Variants of a nanobody against Escherichia coli YggU

The starting design was a 123-residue nanobody modelled against the UPF0235 protein YggU of Escherichia coli O157:H7. All structures and outcomes described here were computed, and none was measured in an experiment.

Target sequence: MSAVTVNDDGLVLRLYIQPKASRDSIVGLHGDEVKVAITAPPVDGQANSHLVKFLGKQFRVAKSQVVIEKGELGRHKQIKIINPQQIPPEVAALIN

Starting binder sequence: EVQLVESGGGLVQAGGSLRLFCAASGFTSGALFEAWLRQAPGKRREWVATIDRDGITTYADSVKDRFTISRDNAKNTVSLQMNSLKPEDTAIYFCARLNYVNVRSPKSLKRYWGQGTQVTVSS

Co-folded model of the target and the binder:
Amino acid sequence: MSAVTVNDDGLVLRLYIQPKASRDSIVGLHGDEVKVAITAPPVDGQANSHLVKFLGKQFRVAKSQVVIEKGELGRHKQIKIINPQQIPPEVAALIN
Amino acid sequence: EVQLVESGGGLVQAGGSLRLFCAASGFTSGALFEAWLRQAPGKRREWVATIDRDGITTYADSVKDRFTISRDNAKNTVSLQMNSLKPEDTAIYFCARLNYVNVRSPKSLKRYWGQGTQVTVSS
């Protein structure tokens, strides 16, 4: 399965989340997923809210355009970015 | 109808330089990013360089400091300047972009590719 899928209305990302990192970042390919580090602790609601906010800024979309489709309660998540206006370079490099 | 057409490929000796061009037509909006990729015989297609909508450039480690991606919006072209070429750079080079073809249609995001241009670096 691809880490990044392009649909006609956005991107679907398969992510591996590393909480309690020293800074927020999109790290790059990690297995067949994109590793994303976030500073938030691994308290599910807090980590997910932080992740959505971080990704919204990275793709220049509103938080409502960042949809957790699978993996609400875990480190492996499938996330839809609806109508992105910017593509982070670590993600762009994985779009073939 | 949209089209990407690469040009500028050819045969060059190791240590030489070559400039590739990608002409875009039929797009009514700017790309989210434009990129160069390459595929050597028997290998998977690999990413080479990207220029995003703000003009920020990124490069694969294997080509950093030797290749430069640039964009000319007036000519609707993207180019790849390739210096200090090595035999390992031999490949078919493709330009690509991620683009909303019609910004008035929310379901128009697509990847686009050219047909490629051959670059051969002789030792």
């Amino acid at each position: 399965m691809s880490a990044v899928t392009v649909n006609d209305d956005g991107l679907v990302l398969r992510l591996y989340i590393q909480p309690k990192a020293s800074r927020d970042s999109i790290v790059g390919l990690h297995g067949d997923e994109v590793k994303v580090a976030i500073t938030a602790p691994p308290v599910d609601g807090q980590a997910n809210s932080h992740l959505v906010k971080f990704l919204g800024k990275q793709f220049r979309v509103a938080k409502s355009q960042v949809v957790i489709e699978k993996g609400e309660l875990g480190r492996h998540k499938q996330i839809k970015i609806i109508n992105p206006q910017q593509i982070p370079p670590e993600v762009a490099a994985l779009i073939n | 109808e949209v089209q990407l057409v690469e040009s500028g490929g050819g045969l060059v000796q190791a240590g030489g330089s070559l400039r590739l061009f990608c002409a875009a037509s039929g797009f009514t909006s700017g790309a989210l990013f434009e990129a160069w990729l390459r595929q050597a015989p028997g290998k998977r297609r690999e990413w080479v360089a990207t220029i995003d909508r703000d003009g920020i450039t990124t490069y694969a480690d294997s080509v950093k400091d030797r290749f430069t991606i640039s964009r000319d919006n007036a000519k609707n072209t993207v180019s790849l300047q390739m210096n200090s070429l090595k035999p390992e750079d031999t490949a078919i080079y493709f330009c690509a972009r991620l683009n909303y073809v019609n910004v008035r249609s929310p379901k128009s995001l697509k990847r686009y590719w050219g047909q490629g241009t051959q670059v051969t670096v002789s030792s």

Residues are numbered sequentially along each chain. The binder's Leu32 and Phe33 in CDR1 and Leu98 in CDR3 gathered around target Ile87. Further along CDR3, Ser108 and Leu109 made backbone hydrogen bonds with target Asp8. CDR2 offered polar contacts to target Arg60, Gln85 and Gln86, while framework Trp47 rested on target Ala93.

1. The first mutant, p.Asp54His + p.Leu98Gln, replaced a CDR2 aspartate paired with target Arg60 and a CDR3 leucine lying against target Val6 and Ile87. It scored as far inferior to the start. No reliable pose emerged, possibly because the changes removed a charge pair and put a polar amide against a hydrophobic patch.

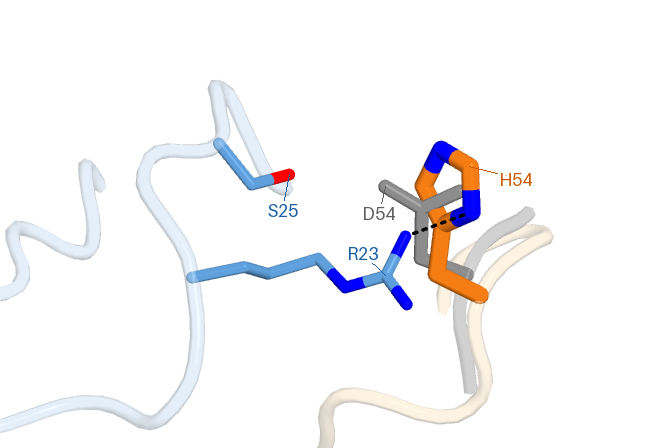
The p.Asp54His site with target Arg23 and Ser25, the old binder overlaid on the new pose (old side chain gray, new orange, target residues blue). Dashes in these pictures mark polar contacts in a single prediction; the text follows the consensus of the predictions, so the two can differ.

2. The changes p.Gly30Ser + p.Val103Arg affected CDR1 and CDR3 positions that had no stable contact with the target. This mutant was superior by the score and became the running best. Neither new residue engaged the target steadily, and binder Trp113 left target Asn96, so the contacts did not explain the gain.

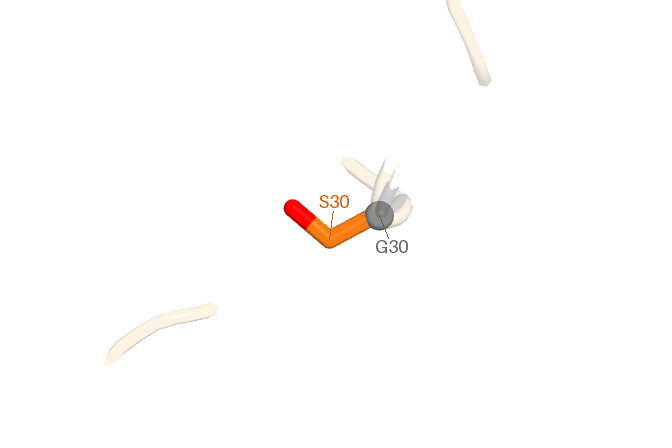
The p.Gly30Ser site, with no target residue near enough to draw.

3. In p.Leu32Tyr + p.Leu98Ile, both original leucines touched target Ile87, the first also reaching Gln85 and the second Val6. The result was far inferior to the running best and could not be placed with confidence. A bulky ring or a β-branched side chain may have fitted poorly around target Ile87.

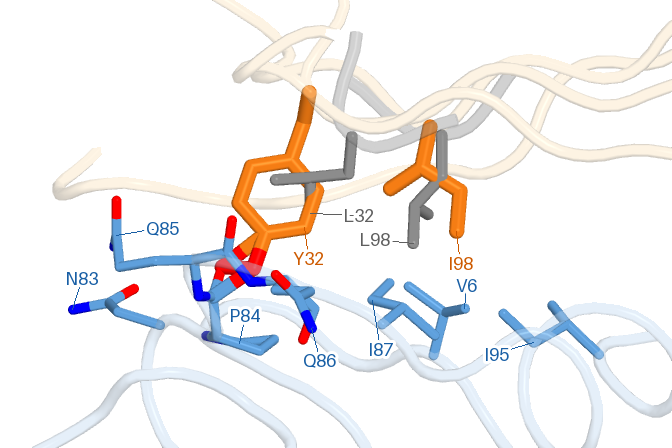
The changes p.Leu32Tyr + p.Leu98Ile near target Val6, Gln85, Ile87 and Ile95.

4. The mutant p.Leu32Tyr + p.Leu109Ser altered the same CDR1 leucine and the CDR3 leucine nestled among target Val6, Asp8, Gly10 and Pro84. By the score it was far inferior, and its pose was uncertain. Serine could in principle keep the backbone bond to target Asp8 but would fill much less space; its effect was not separable from the tyrosine's.

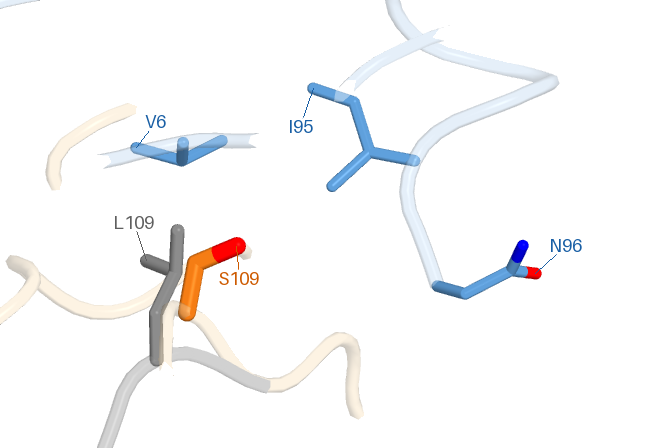
The p.Leu109Ser site with target Val6, Ile95 and Asn96, the old binder overlaid on the new pose.

5. Within CDR2, p.Asp52Asn + p.Thr57Pro replaced an aspartate hydrogen-bonded to target Gln86 and a threonine without a steady partner. The mutant proved slightly superior, and both changes were carried forward. Asn52 only grazed target Gln86, Pro57 made no stable contact, and binder Lys107 lost touch with target Asp9. Proline may have stiffened the binder locally, but the contacts offered no explanation.

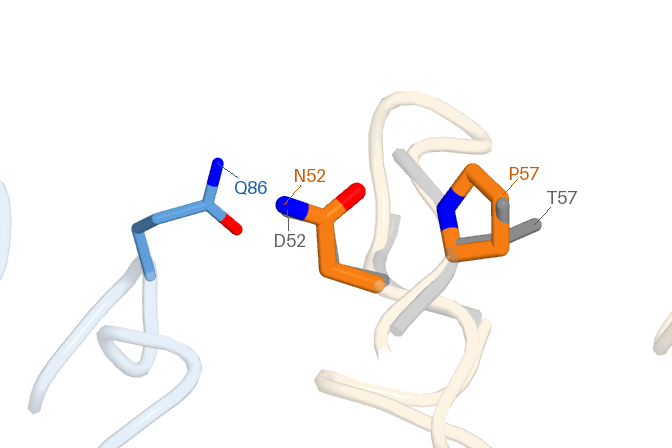
The changes p.Asp52Asn + p.Thr57Pro with target Gln86.

6. Next, p.Ser30Gly + p.Pro106Arg reverted a noncontacting CDR1 residue and replaced a CDR3 proline that brushed target Asp8, Asp9 and Asn83. The score was essentially unchanged, and the running best stood. Neither new residue held the target. Binder Lys110 gained a salt bridge to target Asp8, perhaps offsetting the loss of Lys107's packing and Ser108's backbone bond there.

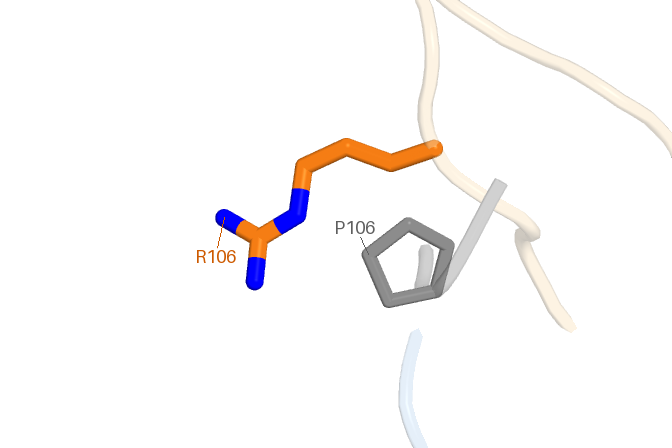
The p.Pro106Arg site, the old binder overlaid on the new pose, with no target residue in range.

7. Before p.Phe33Val + p.Arg53His, the CDR1 phenylalanine spanned target Ile87, Ala92 and Ile95, and the CDR2 arginine bonded to the backbone of target Gln85. This mutant was inferior. The smaller valine no longer reached target Ile95, histidine made no steady contact, and binder Asp54 lost its bonds to target Arg60 and Gln86. New contacts from binder Thr50 and Asn52 apparently did not compensate.

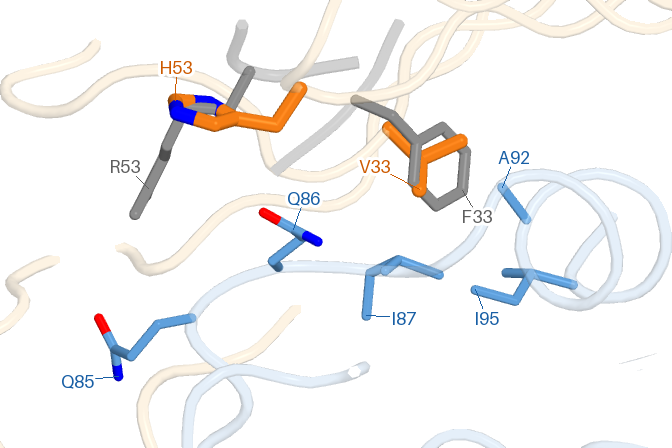
The changes p.Phe33Val + p.Arg53His near target Gln85, Ile87, Ala92 and Ile95.

8. In CDR3, p.Pro106Lys + p.Leu109His exchanged the lightly touching proline and the leucine seated between target Val6 and Pro84. The score placed it far below the running best, and no dependable pose was found. Since position 106 had tolerated arginine, the likelier cause was a polar ring in the leucine's seat.

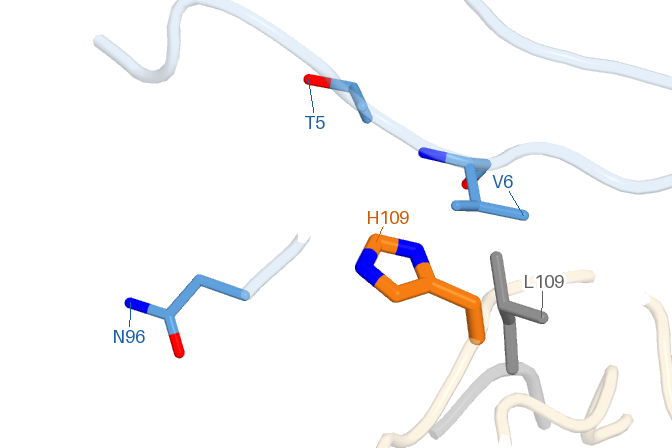
The p.Leu109His site with target Thr5, Val6 and Asn96, the old binder overlaid on the new pose.

9. The pair p.Leu32Tyr + p.Phe33Ile changed both CDR1 residues that covered target Ile87. It was far inferior, with no trustworthy pose. All three mutants bearing Tyr32 had now fared badly, suggesting that the ring was too large, although each carried a second change at the interface.

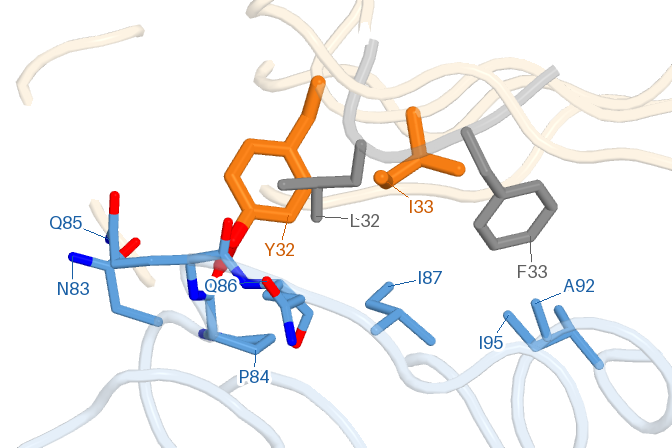
The changes p.Leu32Tyr + p.Phe33Ile near target Gln85, Ile87, Ala92 and Ile95.

10. With p.Asn52Asp + p.Lys107Arg, the changes fell on an asparagine grazing target Gln86 and a CDR3 lysine resting on target Asp8. The mutant scored about level with the running best and was not kept. Arg107 formed salt bridges with target Asp8 and Asp9, while Asp52 still only grazed its partner. Binder Asp54 lost its bridge to target Arg60, so gains and losses may have cancelled.

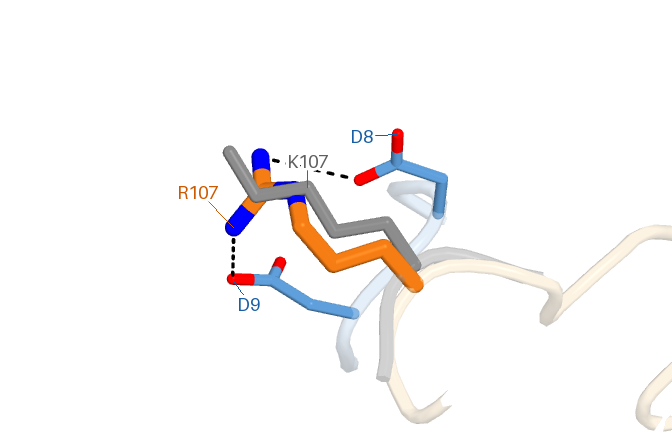
The p.Lys107Arg site with target Asp8 and Asp9.

11. The mutant p.Arg53Glu + p.Leu98Val reversed the charge of the residue bonded to target Gln85 and shortened the one touching target Val6 and Ile87. An inferior score followed. Glu53 lost the hydrogen bond, and Val98 only skimmed target Ile87 and Ile95. Valine was probably too short for this patch, though either change could have contributed.

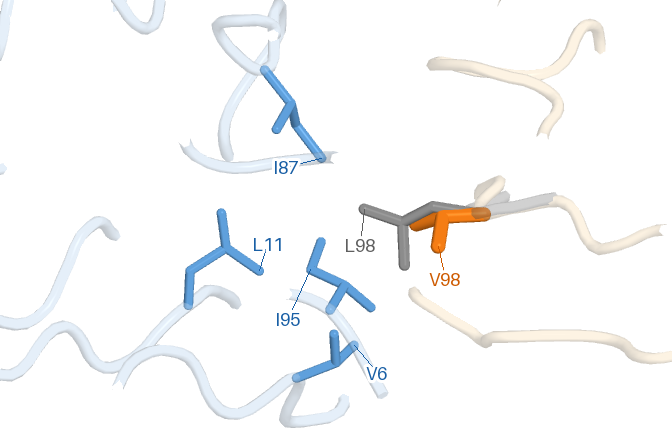
The p.Leu98Val site with target Val6, Leu11, Ile87 and Ile95.

12. In p.Ile56Thr + p.Ser108Lys, the original CDR2 isoleucine had no steady contact, while the serine shared a backbone hydrogen bond with target Asp8. The outcome was comparable to the running best, which was retained. Thr56 stayed free, and Lys108 lay against target Asp8 without that bond, suggesting that it was dispensable.

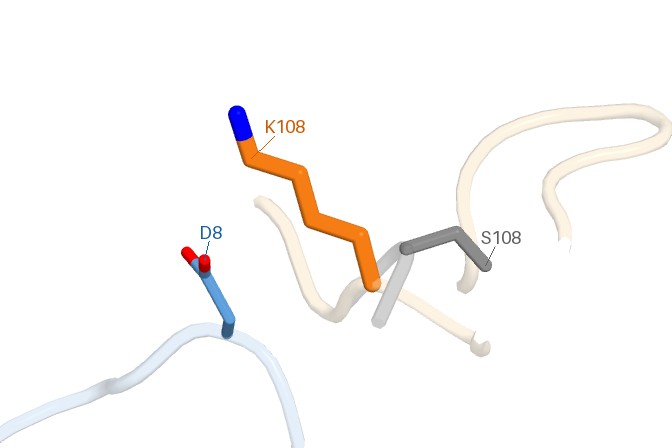
The p.Ser108Lys site with target Asp8.

13. The CDR3 changes p.Lys107His + p.Arg111Asn replaced the lysine on target Asp8 and an arginine that lay across target Val6 and Ile95 while bonding to the Asn96 backbone. By the score, the mutant was far inferior. His107 shifted to target Asp9, Asn111 kept only target Ile95, and binder Leu109 lost its packing against target Asp8 and Pro84. The loop had perhaps become less well seated.

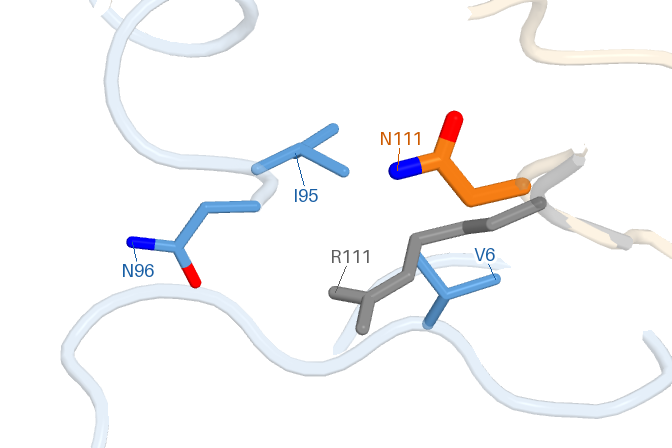
The p.Arg111Asn site with target Val6, Ile95 and Asn96.

14. The same arginine changed in p.Tyr100Ile + p.Arg111Leu, along with a CDR3 tyrosine that touched target Asn83 and bonded to the Pro84 backbone. This combination was far inferior and gave no credible pose. Neither new side chain could form hydrogen bonds, but this mutant alone could not show which change mattered.

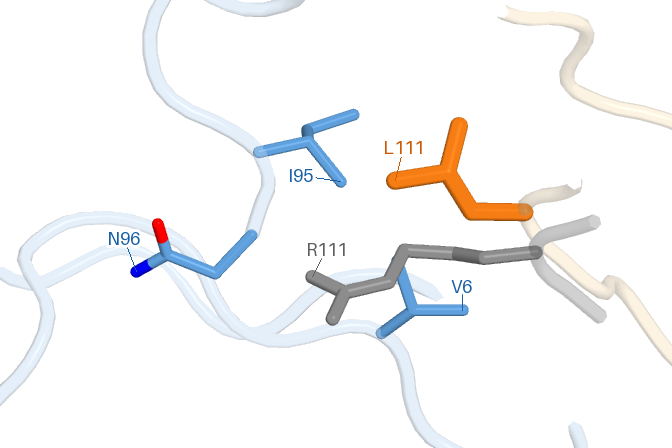
The p.Arg111Leu site with target Val6, Ile95 and Asn96.

15. The mutant p.Thr58Tyr + p.Arg111Leu again replaced that arginine, this time together with the CDR2 threonine on target Pro89. Slightly superior by the score, it became the running best. Tyr58 stayed on target Pro89, a natural partner for an aromatic ring. Leu111 kept target Ile95, and the backbone of binder Arg45 bonded to target Asn96. Leucine was thus tolerable here, which pointed to p.Tyr100Ile as the likelier problem in the previous mutant.

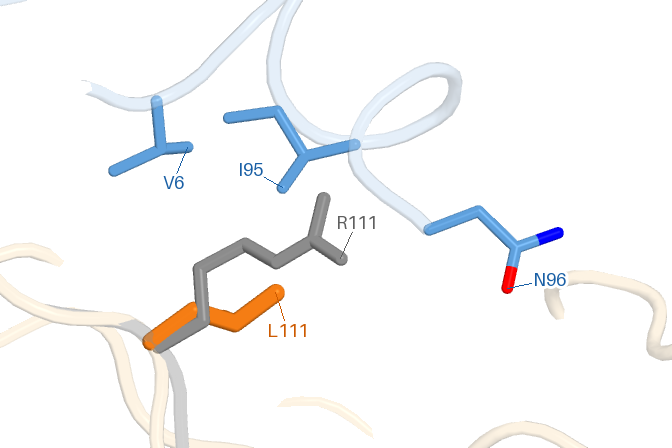
The p.Arg111Leu site beside target Val6, Ile95 and Asn96.

16. The changes p.Arg53Ser + p.Pro106Arg replaced the arginine bonded to target Gln85 and the proline brushing target Asp8, Asp9 and Asn83. The score hardly moved, and neither was kept. Both new residues lacked steady contacts. Arg53's bond therefore seemed to matter little, implicating the valines at binder positions 33 and 98 in mutants 7 and 11.

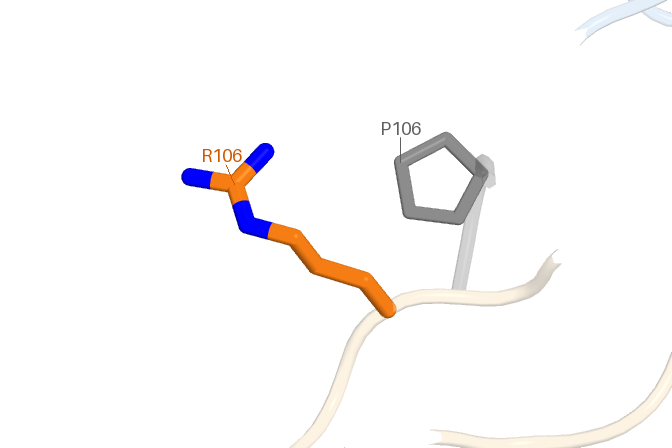
The p.Pro106Arg site, the old binder overlaid on the new pose, with no target residue close enough to show.

The best design overall was mutant 15, carrying p.Gly30Ser + p.Asp52Asn + p.Thr57Pro + p.Thr58Tyr + p.Val103Arg + p.Arg111Leu. It was far superior to the start in predicted binding. In its confidently modelled interface, binder Arg103 hydrogen-bonded to target Gln85, and binder Trp113 rested on target Asn96.

Final binder sequence: EVQLVESGGGLVQAGGSLRLFCAASGFTSSALFEAWLRQAPGKRREWVATINRDGIPYYADSVKDRFTISRDNAKNTVSLQMNSLKPEDTAIYFCARLNYVNRRSPKSLKLYWGQGTQVTVSS

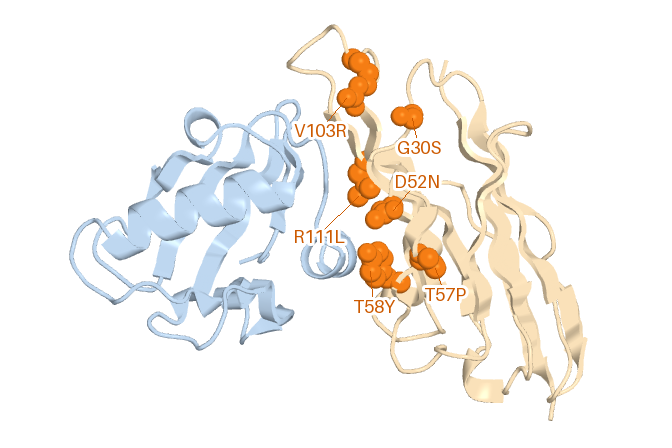
The final complex, with the target pale blue, the binder pale orange and side chains that differ from the start as orange spheres.

Because changes came in pairs, preferences at single positions remain inferences. The predictions favored a closely fitted hydrophobic center: binder Leu32, Phe33 and Leu98 around target Ile87, Leu109 between target Val6 and Pro84, and Tyr100 against target Asn83 and the Pro84 backbone. Tyrosine suited binder position 58, and position 111 accepted arginine or leucine, both offering a nonpolar stretch to target Ile95. Binder positions 53, 56, 106 and 108 were more permissive, and extra salt bridges to target Asp8 and Asp9 brought no clear gain. The predictions disfavored added bulk at binder position 32, smaller or β-branched residues at 33, 98 and 100, polar residues at 98 and 109, and a short polar side chain at 111.